The target was DNA-directed RNA polymerase subunit sigma: MQATIPGDQQDKHSQIELAVERVKAGEQQAYEIIIRQFERQMYTYCFYILKNHEATEDAVQDIFIRAYENLHQYSRQTSFSAWLYKMAYHHLMNIKKKHSRWLRLVQQVKEQDPIVQVSPYKSVIEELLTYLTPEERHILLLKAVEQYSFEEISNIMGLKSATIRKKYERLRRKLLDHRSKGGLVNGQTPNTTL

The starting nanobody, numbered sequentially along its chain, was: QLQLVESGGGLVQAGGSLRLSCTASGFGFGLGWFRQGPGKEREFVASISVIGGRTYYADSVKGRFTISRDNAKNTLYLQMNSLKSEDTAVYYCAAALRSSRAKARLPEQYNYWGKGTRVTVSS

Folding the sequences together gives this model.
Amino acid sequence: MQATIPGDQQDKHSQIELAVERVKAGEQQAYEIIIRQFERQMYTYCFYILKNHEATEDAVQDIFIRAYENLHQYSRQTSFSAWLYKMAYHHLMNIKKKHSRWLRLVQQVKEQDPIVQVSPYKSVIEELLTYLTPEERHILLLKAVEQYSFEEISNIMGLKSATIRKKYERLRRKLLDHRSKGGLVNGQTPNTTL
Amino acid sequence: QLQLVESGGGLVQAGGSLRLSCTASGFGFGLGWFRQGPGKEREFVASISVIGGRTYYADSVKGRFTISRDNAKNTLYLQMNSLKSEDTAVYYCAAALRSSRAKARLPEQYNYWGKGTRVTVSS
């Protein structure tokens, strides 16, 4: 059985791998090709996790800088995009760890249970994310939006593929149950879940 | 290594305009312009992030100067309008290879420097 490979995605994959080899060979300006290809989707991914435009801009910049500094470690055992998202995932987790430690310190001085209000309803995907744990948000975004395989997500997140598949099935049921109970307004979903 | 070559300096009357260029022979994540007036220390003028394209300006030039970058040519520009005599300085292009942010305002945060181009604003 042969799946149809979209020619546009295959051409982009080849262009990125060529750009990586050009940068490794000393043509540093070729890194701009990599930045332009991934900048917008990386921004979206980081923003859905961080929910703050300034923090997102800083994270995106830091991710691309770190990828540049560590480009020699990339091999074609995975796609470049998956390698980049592994780096992004770890960076975002580190930001959240540092932020959580700061919030605990502040809460010991002030209030213990701040009410986090407002996730402005902007899109169906943003609303769905409000019902998910941070781990579930990463899984949903990587699987449904970025369209990685469970094996690729396993490499990105450091969890077993079977675990990722189980968690994805569980979060899908959670979202379907919420929609059945009238949690989602119009019943339309963006083309993020296939 | 990364090399930076400035051009476009010269003599201009107050109220006039001038455009500086800086051609880079490599990649840096933060690019900026600094200047050094007679008897003064090198001071921040403007910077731009390669990622996201955010720009930052010293208060003294805000609204008069515009930093921009041509990604294809790896060339940094500084459009200077409404020039004043206090803008007279040697202007330096700078690049930060390992800096995480283009909002870096201190000279020690930049790794590479051009030789400078002189701008003289006459009354």

Every structure here was predicted, and every verdict on binding was computed from those models rather than measured.

The first mutant carried F27->N, replacing a binder ring that lay against target Q28, Y31 and I35. It ranked far lower than the start and could not be placed reliably on the target. A small amide probably could not replace the ring's broad nonpolar surface.

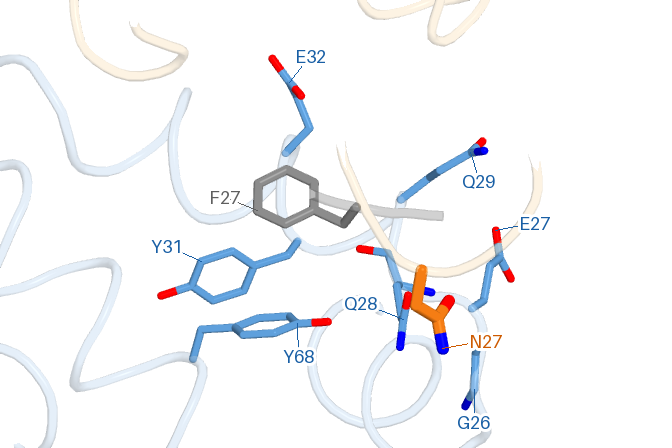
F27->N is overlaid on the earlier pose near target Q28, Y31 and Y68, with the old side chain gray, the new one orange and target residues blue. Here and below, any dashes link polar atoms that lie close in one sampled model; the description keeps to bonds found in a majority of the models.

G26->H added a side chain where the binder only grazed target Q29. This was predicted to impair binding severely, and no dependable pose emerged. The loop may have needed glycine's small size or backbone freedom.

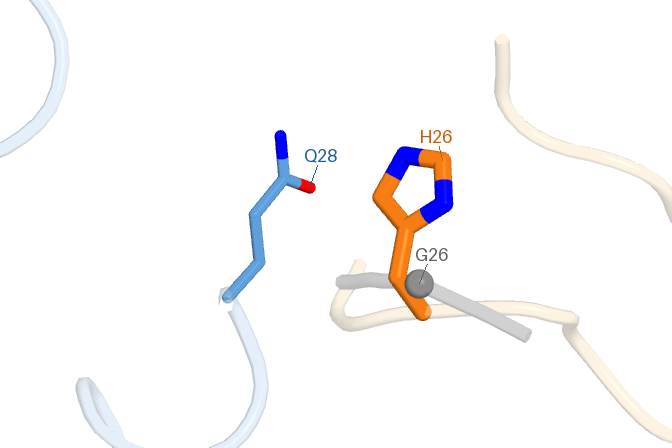
G26->H is shown beside target Q28.

F29->T and R98->T came together. Binder F29 had rested on target Y31, I65 and Y68, while R98 formed a salt bridge with target E69. The mutant scored far below the start, and its placement was uncertain. Lost aromatic packing, lost charge pairing or both could have been responsible.

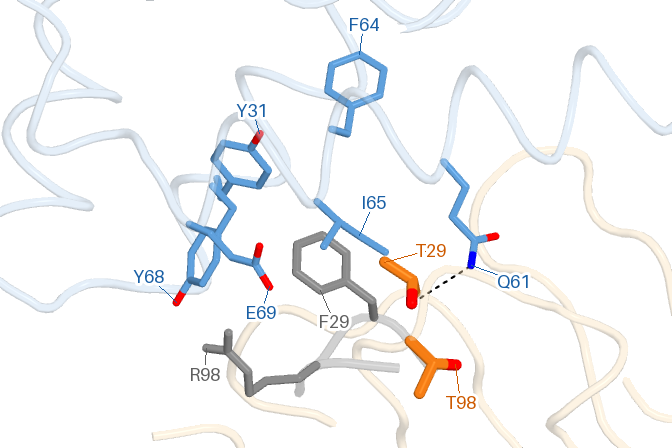
F29->T and R98->T appear with target Y31, I65, Y68 and E69.

A102->I enlarged a binder residue that brushed target Q61. The ranking hardly moved, and alanine stayed. Isoleucine found no lasting contact, so its extra bulk apparently went unused.

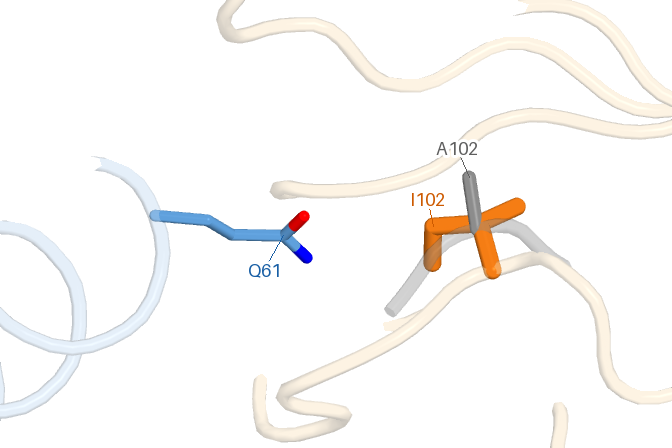
A102->I is shown near target Q61.

S100->E put a negative charge on another binder residue in faint contact with target Q61. Predicted binding was about the same, so the substitution was dropped. Glutamate also just skimmed Q61, suggesting a peripheral position.

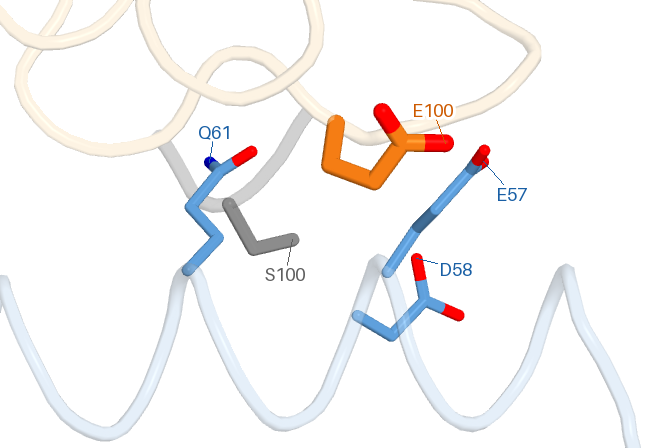
S100->E appears near target E57, D58 and Q61, with the old binder overlaid on the new pose.

I51->Y changed a binder side chain nestled among target I35, Q61 and F64. This mutant was a much poorer predicted binder, with no trustworthy pose. Tyrosine was probably too large for the space between these helical residues.

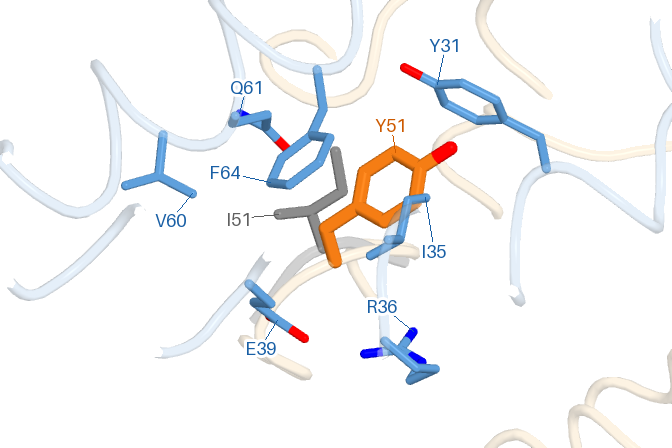
I51->Y is overlaid on the earlier pose among target I35, Q61 and F64.

The next mutant combined F27->L, at the contact with target Q28, Y31 and I35, and I51->D, at the contact with target I35, Q61 and F64. It ranked far below the start and lacked a convincing binding mode. Burying a charge at position 51 was a plausible cost, but could not be separated from losing the ring.

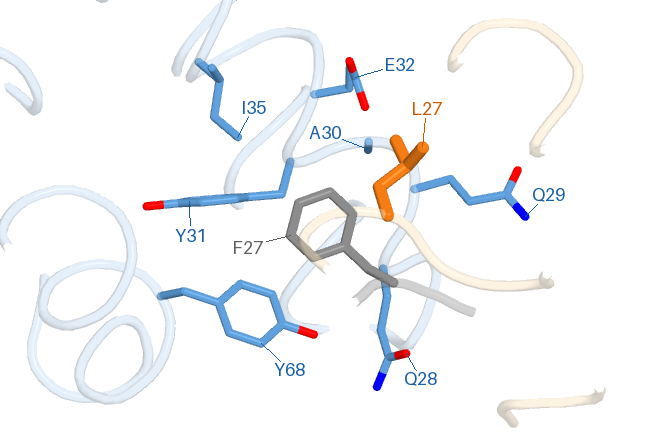
F27->L is overlaid on the earlier pose near target Q28, Y31 and I35.

I51->V trimmed a carbon from the binder residue facing target I35, Q61 and F64. It was predicted to improve binding, giving a new best design so far. Valine kept the same partners, so the contacts did not explain the gain, although a compact nonpolar group may have fitted more easily.

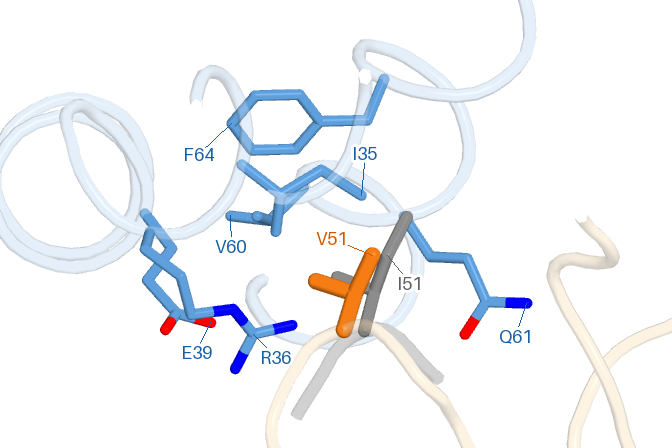
I51->V is shown among target I35, Q61 and F64.

On that V51 background, F29->K replaced the ring lying against target Y31, F64, I65 and Y68. Affinity was expected to fall sharply, and the binder could not be positioned with confidence. This largely hydrophobic patch probably suited a ring better than a flexible, charged chain.

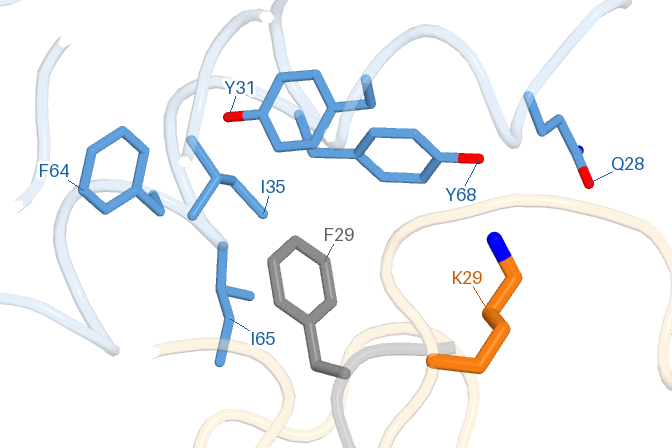
F29->K is overlaid on the earlier pose beside target Y31, F64, I65 and Y68.

G52->S altered a binder residue whose backbone hydrogen-bonded to target E39. It ranked about level with the best design so far and was not kept. Serine bonded to target E57 instead, and the binder's V51 backbone gained a hydrogen bond to target R36. The exchange seemed roughly even.

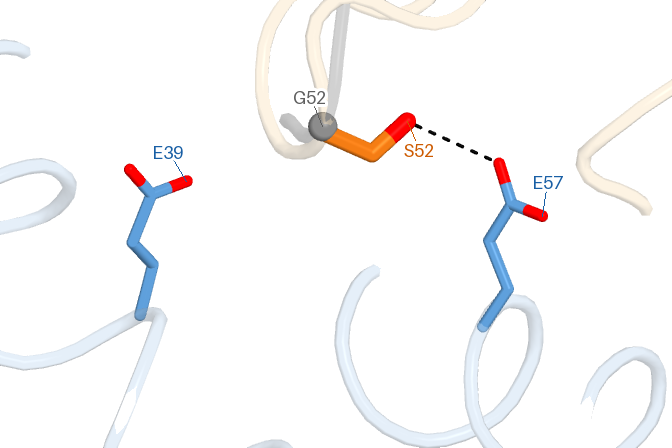
G52->S appears with target E39 and E57.

S99->F was paired with K103->L. Binder S99 had scarcely reached target I65, whereas K103 formed salt bridges with target E54 and D58. The pair made a better predicted binder, and both were carried forward. F99 lay against target Q61 and hydrogen-bonded to it through the backbone, while L103 had no stable partner. Binder R101 gained packing and a salt bridge with target E54 but lost its bridge to D62, and binder S49 lost its hydrogen bond to target Q61. The rearranged loop may have fitted better, though neither substitution could be credited alone.

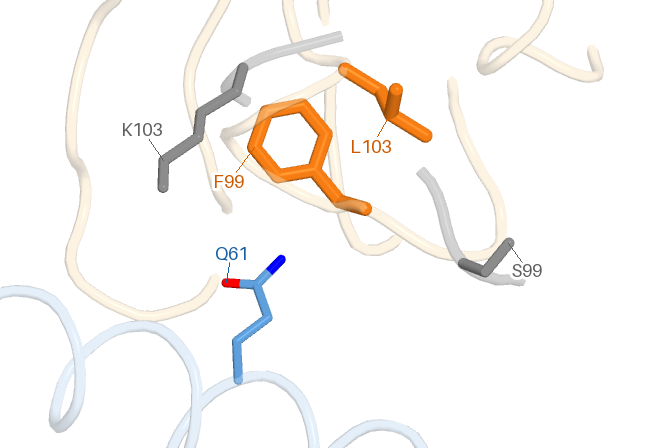
S99->F and K103->L appear with target Q61, with the old binder overlaid on the new pose.

F99->Y and R101->Y then changed both that contact with target Q61 and the arginine that packed and paired with target E54 and D58. The mutant scored below the best design so far. Y99 kept only the backbone bond, and Y101 made no persistent contact. Binder F29 shifted from target Y31 and Y68 toward I35 and Q61. Losing a positive charge beside acidic residues was a likely cause.

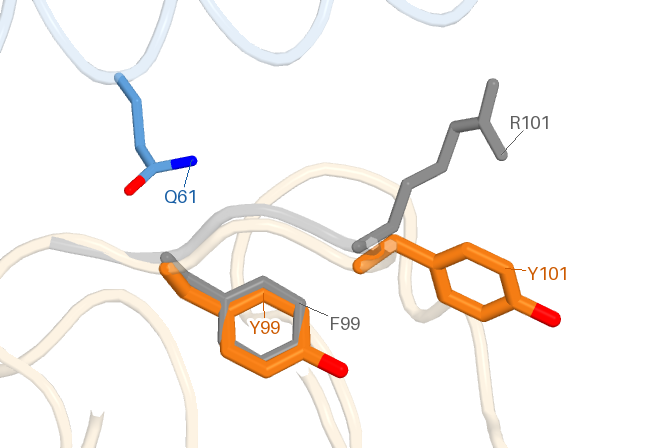
F99->Y and R101->Y appear with target Q61, with the old binder overlaid on the new pose.

G52->L returned to the binder glycine whose backbone bonded to target E39. It was expected to enhance affinity and joined the best design so far. Leucine preserved that bond and settled against target E39, Y43, E57 and V60, although binder F99 loosened its hold on target Q61. Leucine probably covered surface that neither glycine nor serine could fill.

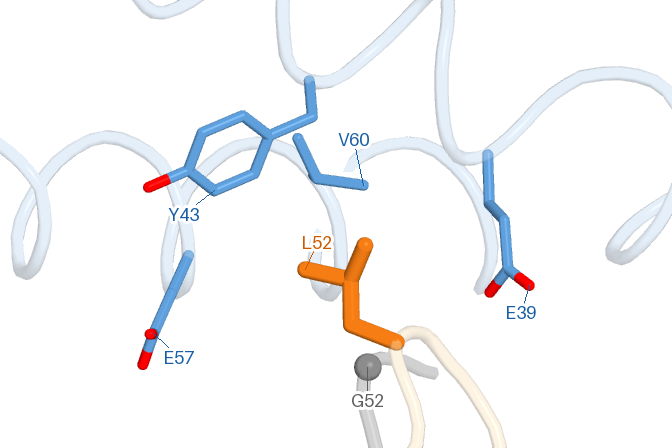
G52->L is shown with target E39, Y43, E57 and V60.

R101->K conserved the charge of a binder residue that now leaned on target E54 and formed a salt bridge with D58. It ranked lower. Lysine paired with E54 but left D58, suggesting that arginine's longer reach and broader charged group mattered.

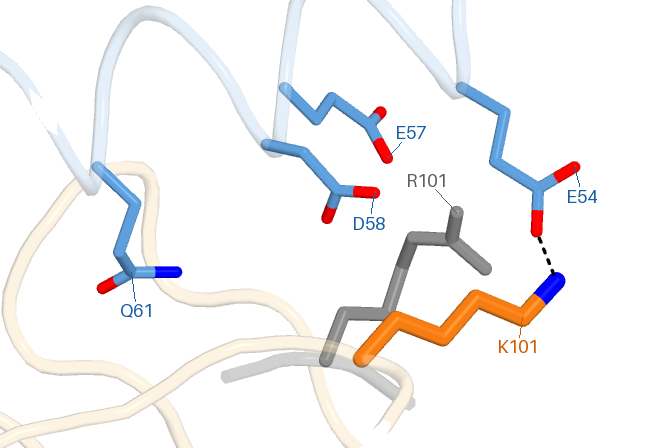
R101->K appears near target E54 and D58.

F99->Y came next with R105->G. Binder F99 by now only grazed target Q61 and I65, and R105 had no regular target partner. Predicted binding was essentially unchanged, and neither was adopted. Y99 made a backbone hydrogen bond to Q61, while G105 stayed out of contact. This tolerance of tyrosine pointed to R101->Y as the likelier cause of the earlier pair's decline.

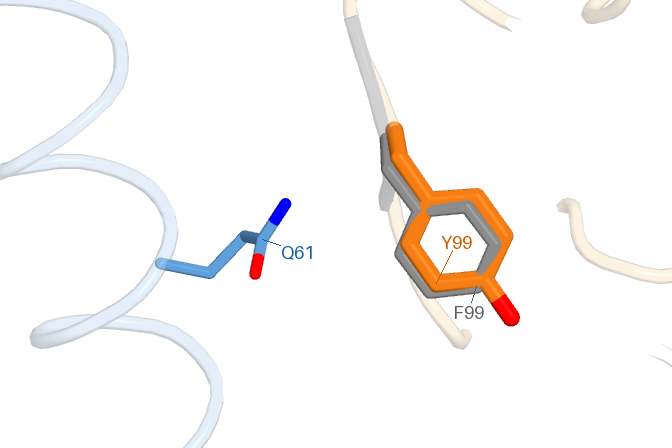
F99->Y is shown beside target Q61.

Another mutant joined F27->H to L52->Y. Binder F27 had touched target Q28, Q29, Y31, E32 and Y68, and L52 had covered target E39, Y43, E57 and V60. Together they were predicted to impair binding. H27 gained a backbone hydrogen bond to Q28 but lost Q29 and E32, while Y52 bonded to the E39 backbone and no longer packed against that residue. Reduced packing at either site may have outweighed the new polar contacts.

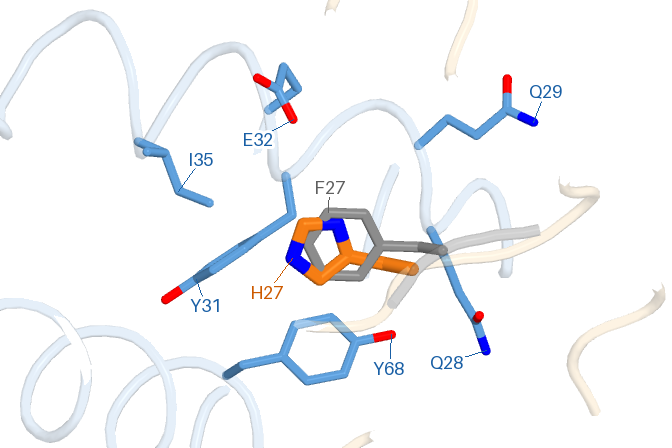
F27->H appears among target Q28, Q29, Y31, E32 and Y68.

R101->S shortened and neutralized the binder side chain spanning target E54 and D58. The result was a poorer predicted binder. Serine hydrogen-bonded to D58, probably an inadequate replacement for arginine's salt bridge and its contact with E54.

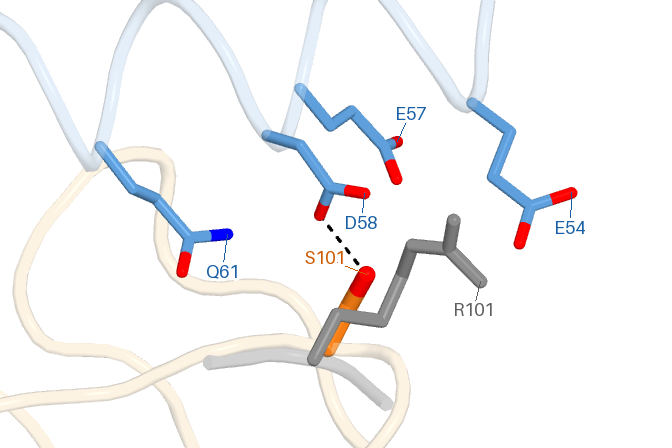
R101->S is shown near target E54 and D58.

R98->Y replaced the binder's salt-bridge partner for target E69. It scored about level with the best design so far, and arginine was retained. Tyrosine rested on target I65 and E69, while binder F27 lost contact with target E32. The new packing may have offset the missing charge pair.

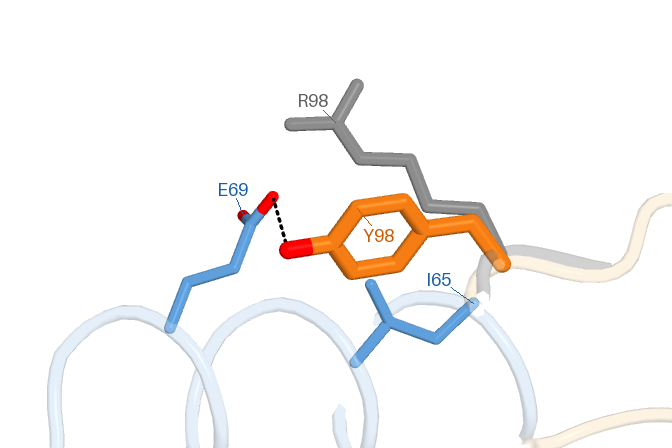
R98->Y appears with target I65 and E69.

The best design overall carried I51->V, G52->L, S99->F and K103->L, and ranked far above the start with a confidently predicted interface: QLQLVESGGGLVQAGGSLRLSCTASGFGFGLGWFRQGPGKEREFVASISVVLGRTYYADSVKGRFTISRDNAKNTLYLQMNSLKSEDTAVYYCAAALRFSRALARLPEQYNYWGKGTRVTVSS

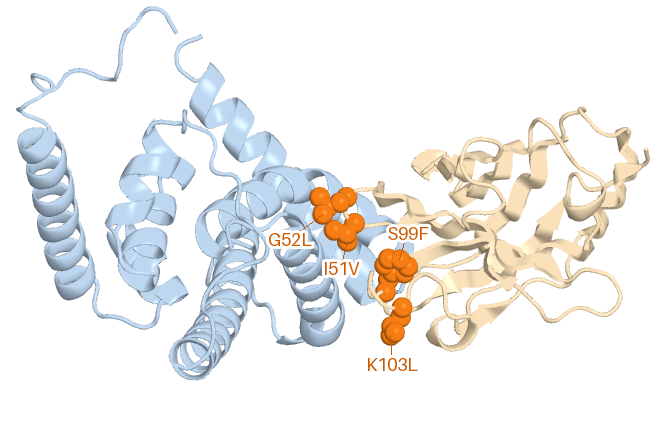
The whole complex shows the target in pale blue and the binder in pale orange, with side chains that differ from the start as orange spheres.

Against this helical surface, the predictions favored a hydrophobic center bordered by positive charges. On the binder, that meant phenylalanines at 27 and 29 against the target's Y31 and Y68 region, a compact valine at 51 beside target I35 and F64, and leucine at 52 reaching target Y43 and V60. Arginine was preferred at 101, facing target E54 and D58. Binder R54 and R69 paired with target E57 and E32, respectively, but were never varied, and position 98 accepted arginine or tyrosine. F99 and L103 were favored as a pair, while the substitutions at 100, 102 and 105 seemed to matter little.

The predictions argued against histidine in place of binder G26, polar or charged replacements for the rings at 27 and 29, a bulky ring or possibly a charge at 51, and exchanging R101 even for lysine.